# Editing a nanobody against a Bacteroidota HPt domain

A tyrosine, lying on a helix beside a patch of leucine, methionine, phenylalanine and valine, marks the binding site on this HPt domain-containing protein from Bacteroidota. Acidic residues and a lysine border the patch. The binder is a nanobody of 122 residues.

Target sequence: MKYLPKIIDLDYLKKLSGGNTQLVVDMIKLFITEINIEIKLIEKGIVDNDFTLIKASIHNIRGVIHYVGLDKIVKKDLLEIEKLTINHLDTLEIELLFSKTNKQFKRAIDELNDWISLLNVQKTCE

Starting nanobody: QVQLVESGGGSVQPGESLRLSCQASGRGLRLLLMAWYRQAPGKQRELVARIYRSGTTEYGDSAWGRFTISRDNTRNTVYLQMTSLNVEDTAVYYCNGLRLGLGGPPGILNYWGRGTQVTVSS

Computed backbone of the complex, before any changes:
Amino acid sequence: MKYLPKIIDLDYLKKLSGGNTQLVVDMIKLFITEINIEIKLIEKGIVDNDFTLIKASIHNIRGVIHYVGLDKIVKKDLLEIEKLTINHLDTLEIELLFSKTNKQFKRAIDELNDWISLLNVQKTCE
Amino acid sequence: QVQLVESGGGSVQPGESLRLSCQASGRGLRLLLMAWYRQAPGKQRELVARIYRSGTTEYGDSAWGRFTISRDNTRNTVYLQMTSLNVEDTAVYYCNGLRLGLGGPPGILNYWGRGTQVTVSS
């Protein structure tokens, strides 16, 4: 199958934006920018064995994933990664679990970019 | 809640420069996407420039090449450096903040300042 199931749910953002399509687009762009920053920080933390950096970046991601419905997909794994950083027990397990989660972030970003394109077309037809 | 206060507006002659400032205060400022918009008399409000926490910028068509947005995250301040001003730049300039936030109130994403007037005339 060439098509993956959709993992993005914009109902929350649309409700918060009160039907303002440009606000939804801007919120999606903000989300993508912040997630990419935190992913790079986690990758650096894994390479450097910087558990404080990993924990802080996981916490930041957990705070924003609900805006696009990703909490339903990744929240459990993010909580587990955060627990692993607290006790400093296993860098390998953190890396493996984050690799799984990062695939979902990449899918989410691809879907969100598709949404930006769709929403921009809808604005021009108004 | 977030408050945005603009300053630095005023009257200048064509070809001159101005620097606008916007001070943000409140909770959740780390995840605040900051922007400048403007509204000339009889026109719709338009994006001038936007800046992300990363330092990535976006510019509206009217600002490209002449205006520079920057931010100081330690002061929670955003600047708009405007050069080569012309009469068409006369407008009220508004600071805008768009927020994602940990545990913030779910009904408020978007914040506006009261605006600062920029007038370009000979």

All structures and outcomes here come from computation, and no affinity is measured. Residues are numbered sequentially along each chain, without an antibody numbering scheme. Each round edits the baseline, the best design so far, and is compared with it.

## Round 1: Y52H, L102G and P106V

With Y52H, L102G and P106V, the binder is predicted to bind far less tightly. In the baseline, Y52 of CDR2 rests on target L30 and T33, while in CDR3, L102 meets target G63 and P106 grazes target Y12 and L16. The variant cannot be placed reliably. Histidine and glycine both offer less nonpolar surface, which may contribute.

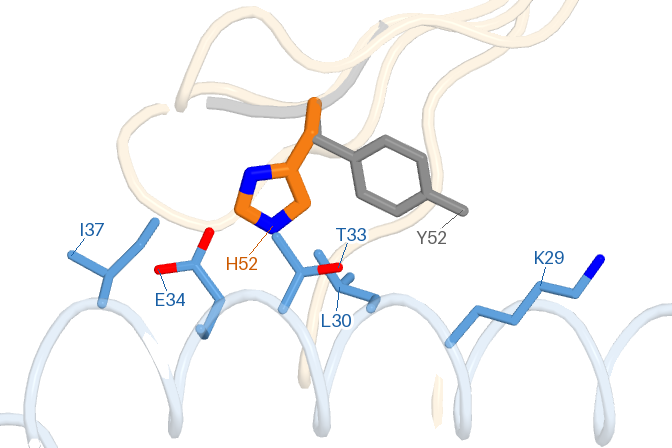
Y52H, overlaid on the earlier pose near target L30 and T33, with the old side chain gray, the new one orange and target residues blue. Dashes in these pictures mark polar contacts in a single prediction; some don't hold up in repeat predictions, and the text doesn't count them.

## Round 2: Y52N and S54Y

According to the prediction, the Y52N and S54Y variant binds far worse than the baseline. Asparagine removes the ring covering target L30 and T33, and tyrosine adds bulk where the small S54 of CDR2 meets target I37. No dependable pose emerges, so the added ring evidently does not compensate.

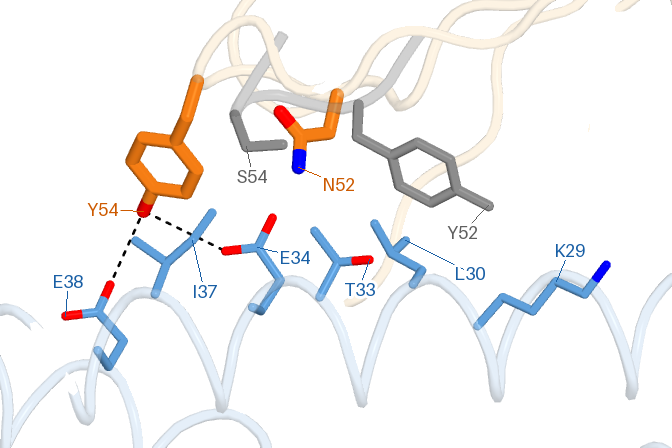
S54Y and Y52N beside target L30, T33 and I37.

## Round 3: R30S, Y52W and P106E

R30S, Y52W and P106E are predicted to weaken binding greatly. Serine cannot make the salt bridge from R30 of CDR1 to target E38, tryptophan enlarges the ring at 52, and glutamate puts a charge near target Y12 and L16. With the pose uncertain, these possible costs cannot be separated.

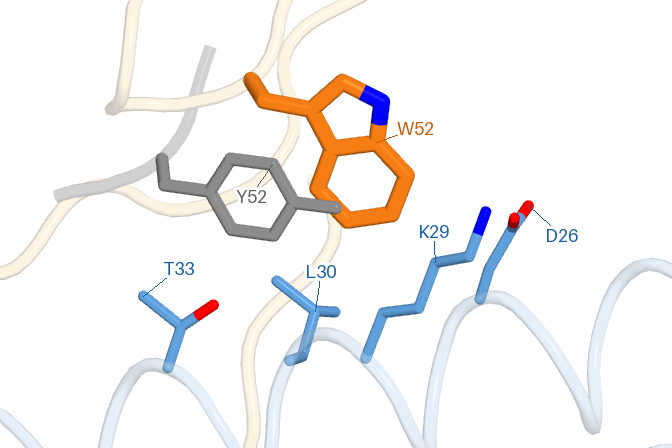
Y52W beside target D26, K29, L30 and T33.

## Round 4: R30K and G107Y

With R30K and G107Y, the binder appears in the model to bind less tightly. Lysine keeps the positive charge but loses the bridge to target E38, only brushing target N60. In CDR3, G107 grazes target L16, whereas Y107 finds no lasting partner. A new salt bridge from binder E58 to target K29 does not rescue the variant.

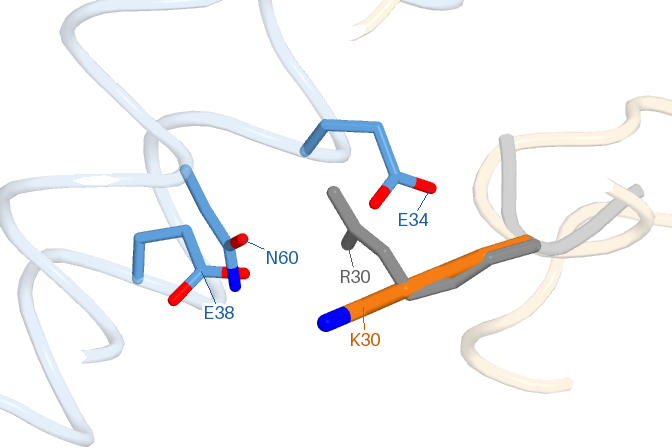
R30K with target E34, E38 and N60.

## Round 5: L31H, R50L and G107N

The prediction has the L31H, R50L and G107N variant binding far worse, with no trustworthy pose. L31 of CDR1 normally lies against target E34, and R50 of CDR2 pairs with target D26. Leucine at 50 removes a like charge near target K29 but also forfeits that salt bridge, plausibly a poor exchange.

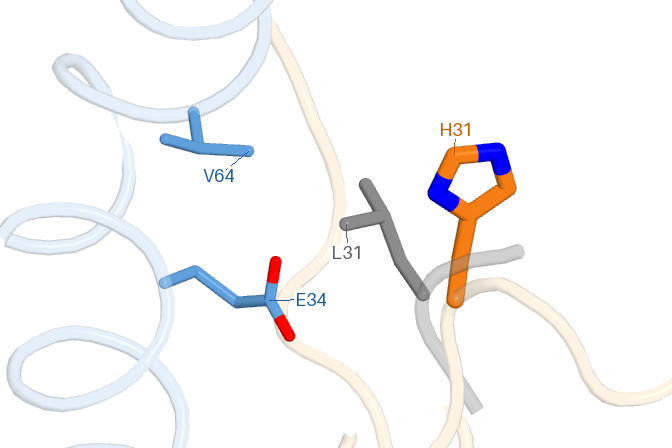
L31H, overlaid on the earlier pose near target E34 and V64.

## Round 6: L102Q, P106L and N110F

L102Q, P106L and N110F sharply weaken predicted binding. These CDR3 edits put a polar group by target G63, remove a proline's backbone restraint, and replace the asparagine touching target L23 with a bulky ring. The loop's shape may be disturbed, though the variant's placement is too uncertain to tell.

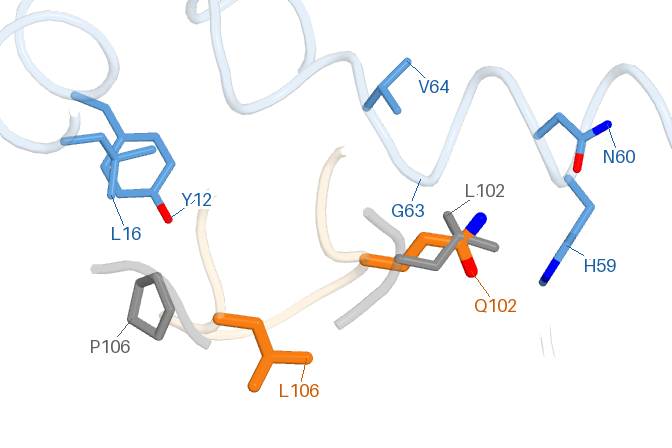
L102Q and P106L near target Y12, L16 and G63.

## Round 7: L100I and L109T

With L100I and L109T, the binder is expected to bind far less tightly, and its pose becomes unreliable. In CDR3, L100 nestles among target M27, L30, F31, V64 and Y67, and L109 covers target L16 and M27. Both replacements branch close to the backbone, and threonine is shorter and polar, so they may fit this hydrophobic patch poorly.

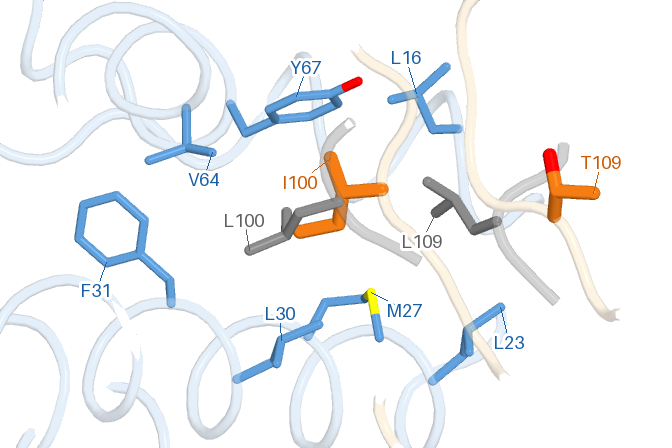
L100I and L109T among target L16, M27, L30, F31, V64 and Y67.

## Round 8: E58Q, L102Q and P106Y

According to the prediction, the E58Q, L102Q and P106Y variant binds far worse. Glutamine neutralizes E58 of CDR2, which just reaches target K29, while CDR3 again loses a leucine and a proline. No convincing complex forms. Every replacement of P106 has fared badly, although always alongside other edits.

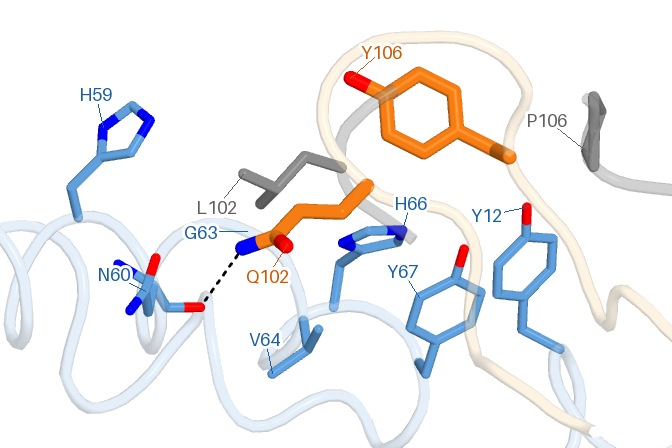
L102Q and P106Y near target Y12, G63 and Y67.

## Round 9: L33M, L100F and G101P

L33M, L100F and G101P improve predicted binding, and the variant becomes the baseline. M33 of CDR1 keeps the contact with target L30. F100 has the same neighbours as the leucine, but its ring may fill the hydrophobic patch more fully. P101 retains the backbone hydrogen bond to target Y67, now also leans against that residue, and may stiffen CDR3. Binder R53 gains packing against target E34, and binder L109 against target L23. The credit belongs to the set.

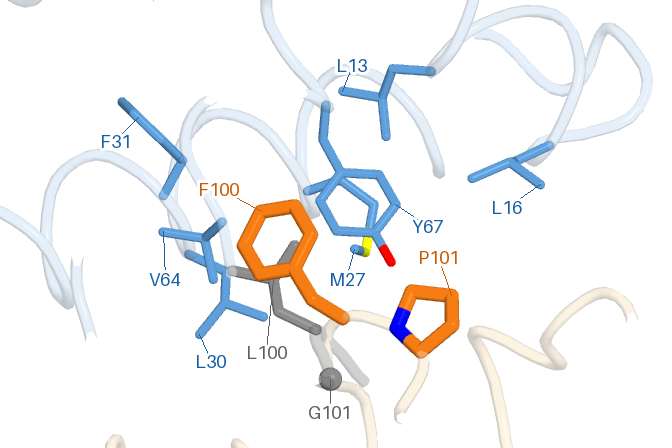
L100F and G101P among target M27, L30, F31, V64 and Y67.

## Round 10: E58D and N110D

With E58D and N110D, the binder appears in the model to bind about as tightly, and the baseline stands. The shorter D58 loses a marginal contact with target K29, while D110 settles more firmly against target L23. These small shifts may cancel, or matter little.

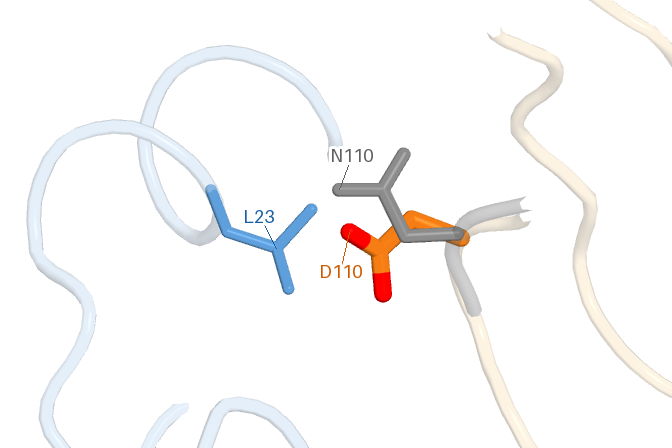
N110D beside target L23.

## Round 11: R53Y and L98V

The prediction puts the R53Y and L98V variant far below the baseline, without a secure pose. R53 of CDR2 lies along target E34 and I37 and forms salt bridges to target E34 and E38, which tyrosine cannot reproduce. Valine shortens L98 of CDR3, which spans target L23, D26 and M27. Either loss could be responsible.

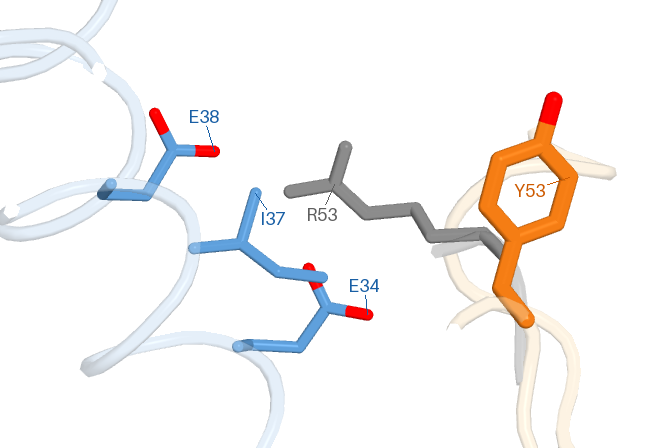
R53Y beside target E34, I37 and E38.

## Round 12: S54D and T57I

S54D and T57I are predicted to improve binding, and both are carried forward. D54 touches target I37 as serine did, and position 57 of CDR2 stays clear of the target. Binder N110 takes over from binder L109 against target L23. These contacts do not explain the gain; an effect on the shape of CDR2 is possible.

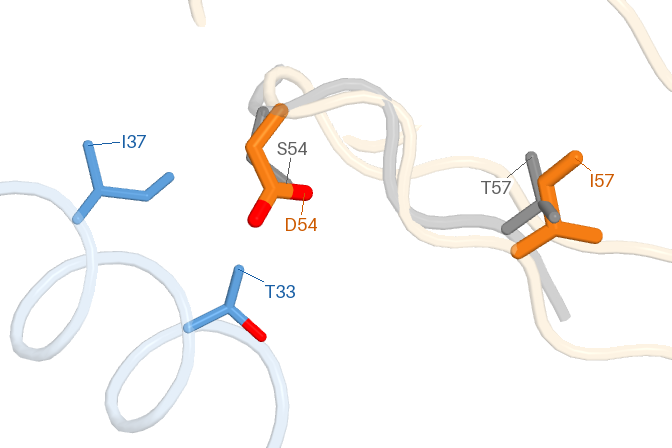
S54D and T57I with target T33 and I37.

## Round 13: T56E and F100L

With T56E and F100L, the binder is predicted to bind less tightly. Position 56 of CDR2 has no stable contact either way. The restored leucine keeps most of the ring's neighbours but loses target V64. Binder L102 now meets target N60, and binder G103 makes backbone hydrogen bonds to target G63 and H66, without making up the difference. This supports a role for the ring, though T56E may contribute.

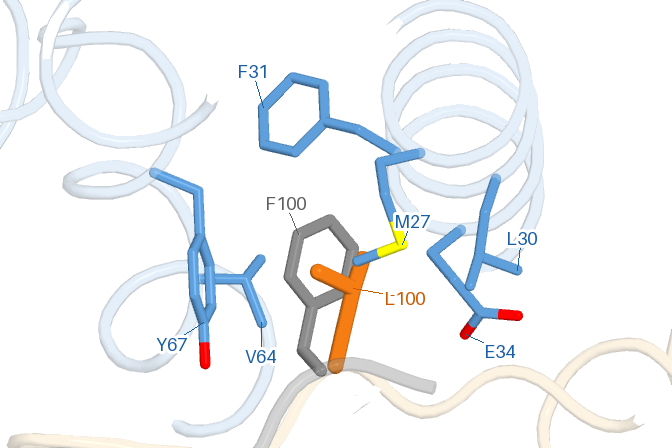
F100L among target M27, L30, F31, V64 and Y67.

## Round 14: L29F and L102R

According to the prediction, the L29F and L102R variant binds better, and it becomes the baseline. Neither position, in CDR1 and CDR3 respectively, holds the target before or after, so the effect is probably indirect. Binder M33 gains target D26, framework Y37 gains target Q22, and binder Y52 gains target K29. Meanwhile binder F100 and L109 release target M27, and binder N110 releases target L23, suggesting that the nanobody resettles.

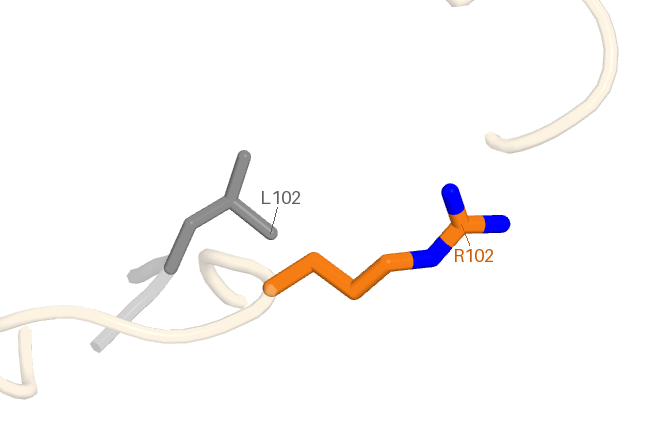
L102R, with no target residue near enough to be drawn.

## Round 15: Y52N and L98F

Y52N and L98F greatly weaken predicted binding. N52 keeps target T33 but loses target K29. F98 meets target L23, D26, M27 and L30, just as leucine does, while binder M33 and Y37 lose their packing against target D26 and Q22. The missing ring at 52, or crowding at 98, may loosen this side of the interface.

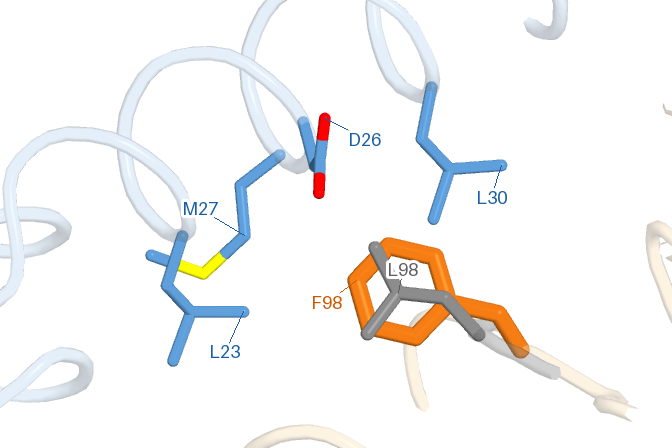
L98F among target L23, D26, M27 and L30.

## Round 16: M33I, R53N and L98M

With M33I, R53N and L98M, the binder is expected to bind far less tightly, and no clear pose remains. Asparagine cannot form the salt bridges to target E34 and E38, while the other edits reshape side chains lying on target D26 and L30. The lost charge is a plausible cause, though not an isolated one.

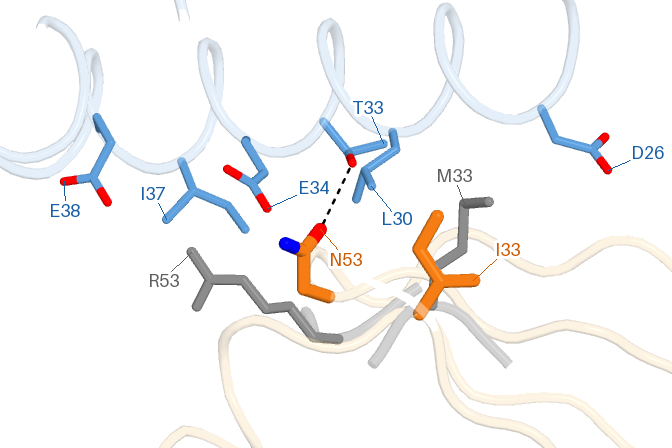
R53N and M33I near target D26, L30, E34 and E38.

## Round 17: D54N and G107R

According to the prediction, the D54N and G107R variant binds worse. N54 still meets target I37, and R107 preserves the backbone hydrogen bond that G107 now makes to target Y67. Binder F100 even regains target M27, and binder P106 reaches target Y67. The contacts leave the decline unexplained.

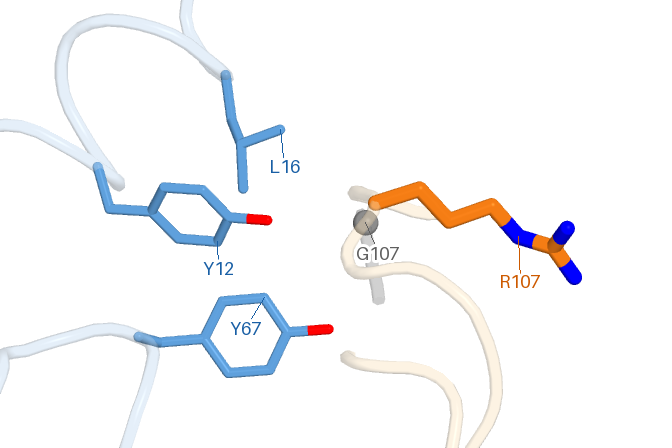
G107R near target Y12, L16 and Y67.

## The combined edits: L29F, L33M, S54D, T57I, L100F, G101P and L102R

The best design is that of round 14. It is predicted to bind far better than the starting nanobody, with a confidently modelled interface.

Final nanobody: QVQLVESGGGSVQPGESLRLSCQASGRGFRLLMMAWYRQAPGKQRELVARIYRDGTIEYGDSAWGRFTISRDNTRNTVYLQMTSLNVEDTAVYYCNGLRFPRGGPPGILNYWGRGTQVTVSS

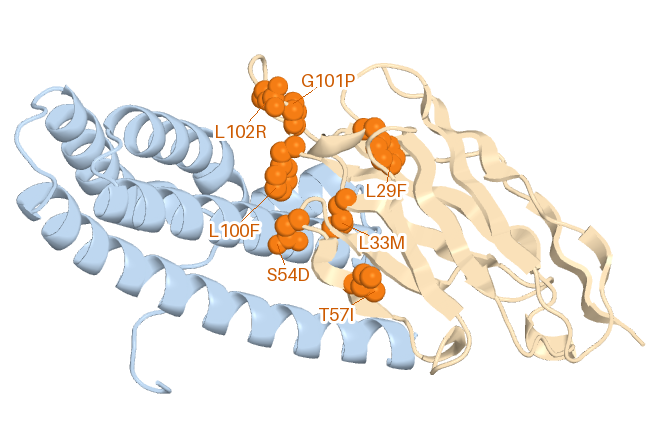
The final complex, with the target pale blue, the binder pale orange and side chains that differ from the start as orange spheres.

## What the target wants

The predictions favor a hydrophobic centre, with phenylalanine at binder position 100 against target L30, F31, V64 and Y67, leucine at 98 across target L23, D26, M27 and L30, and methionine at 33 alongside. Binder I108 covers target M27, and the CDR3 backbone offers a hydrogen bond to target Y67.

Around this centre they favor complementary charges: binder R53 for target E34 and E38, binder R50 for target D26, and binder E58 for target K29, though the last seems less essential. Tyrosine suits binder position 52, over target K29 and T33, and framework Y37 hydrogen bonds to target D26. A compact aspartate at 54 sits against target I37.

The predictions argue against removing the arginines at binder positions 50 and 53, replacing binder Y52 or L98, putting shorter-reaching branched side chains at 100 and 109, and substituting binder P106 or G107. Because every round combines edits, each of these preferences remains an inference.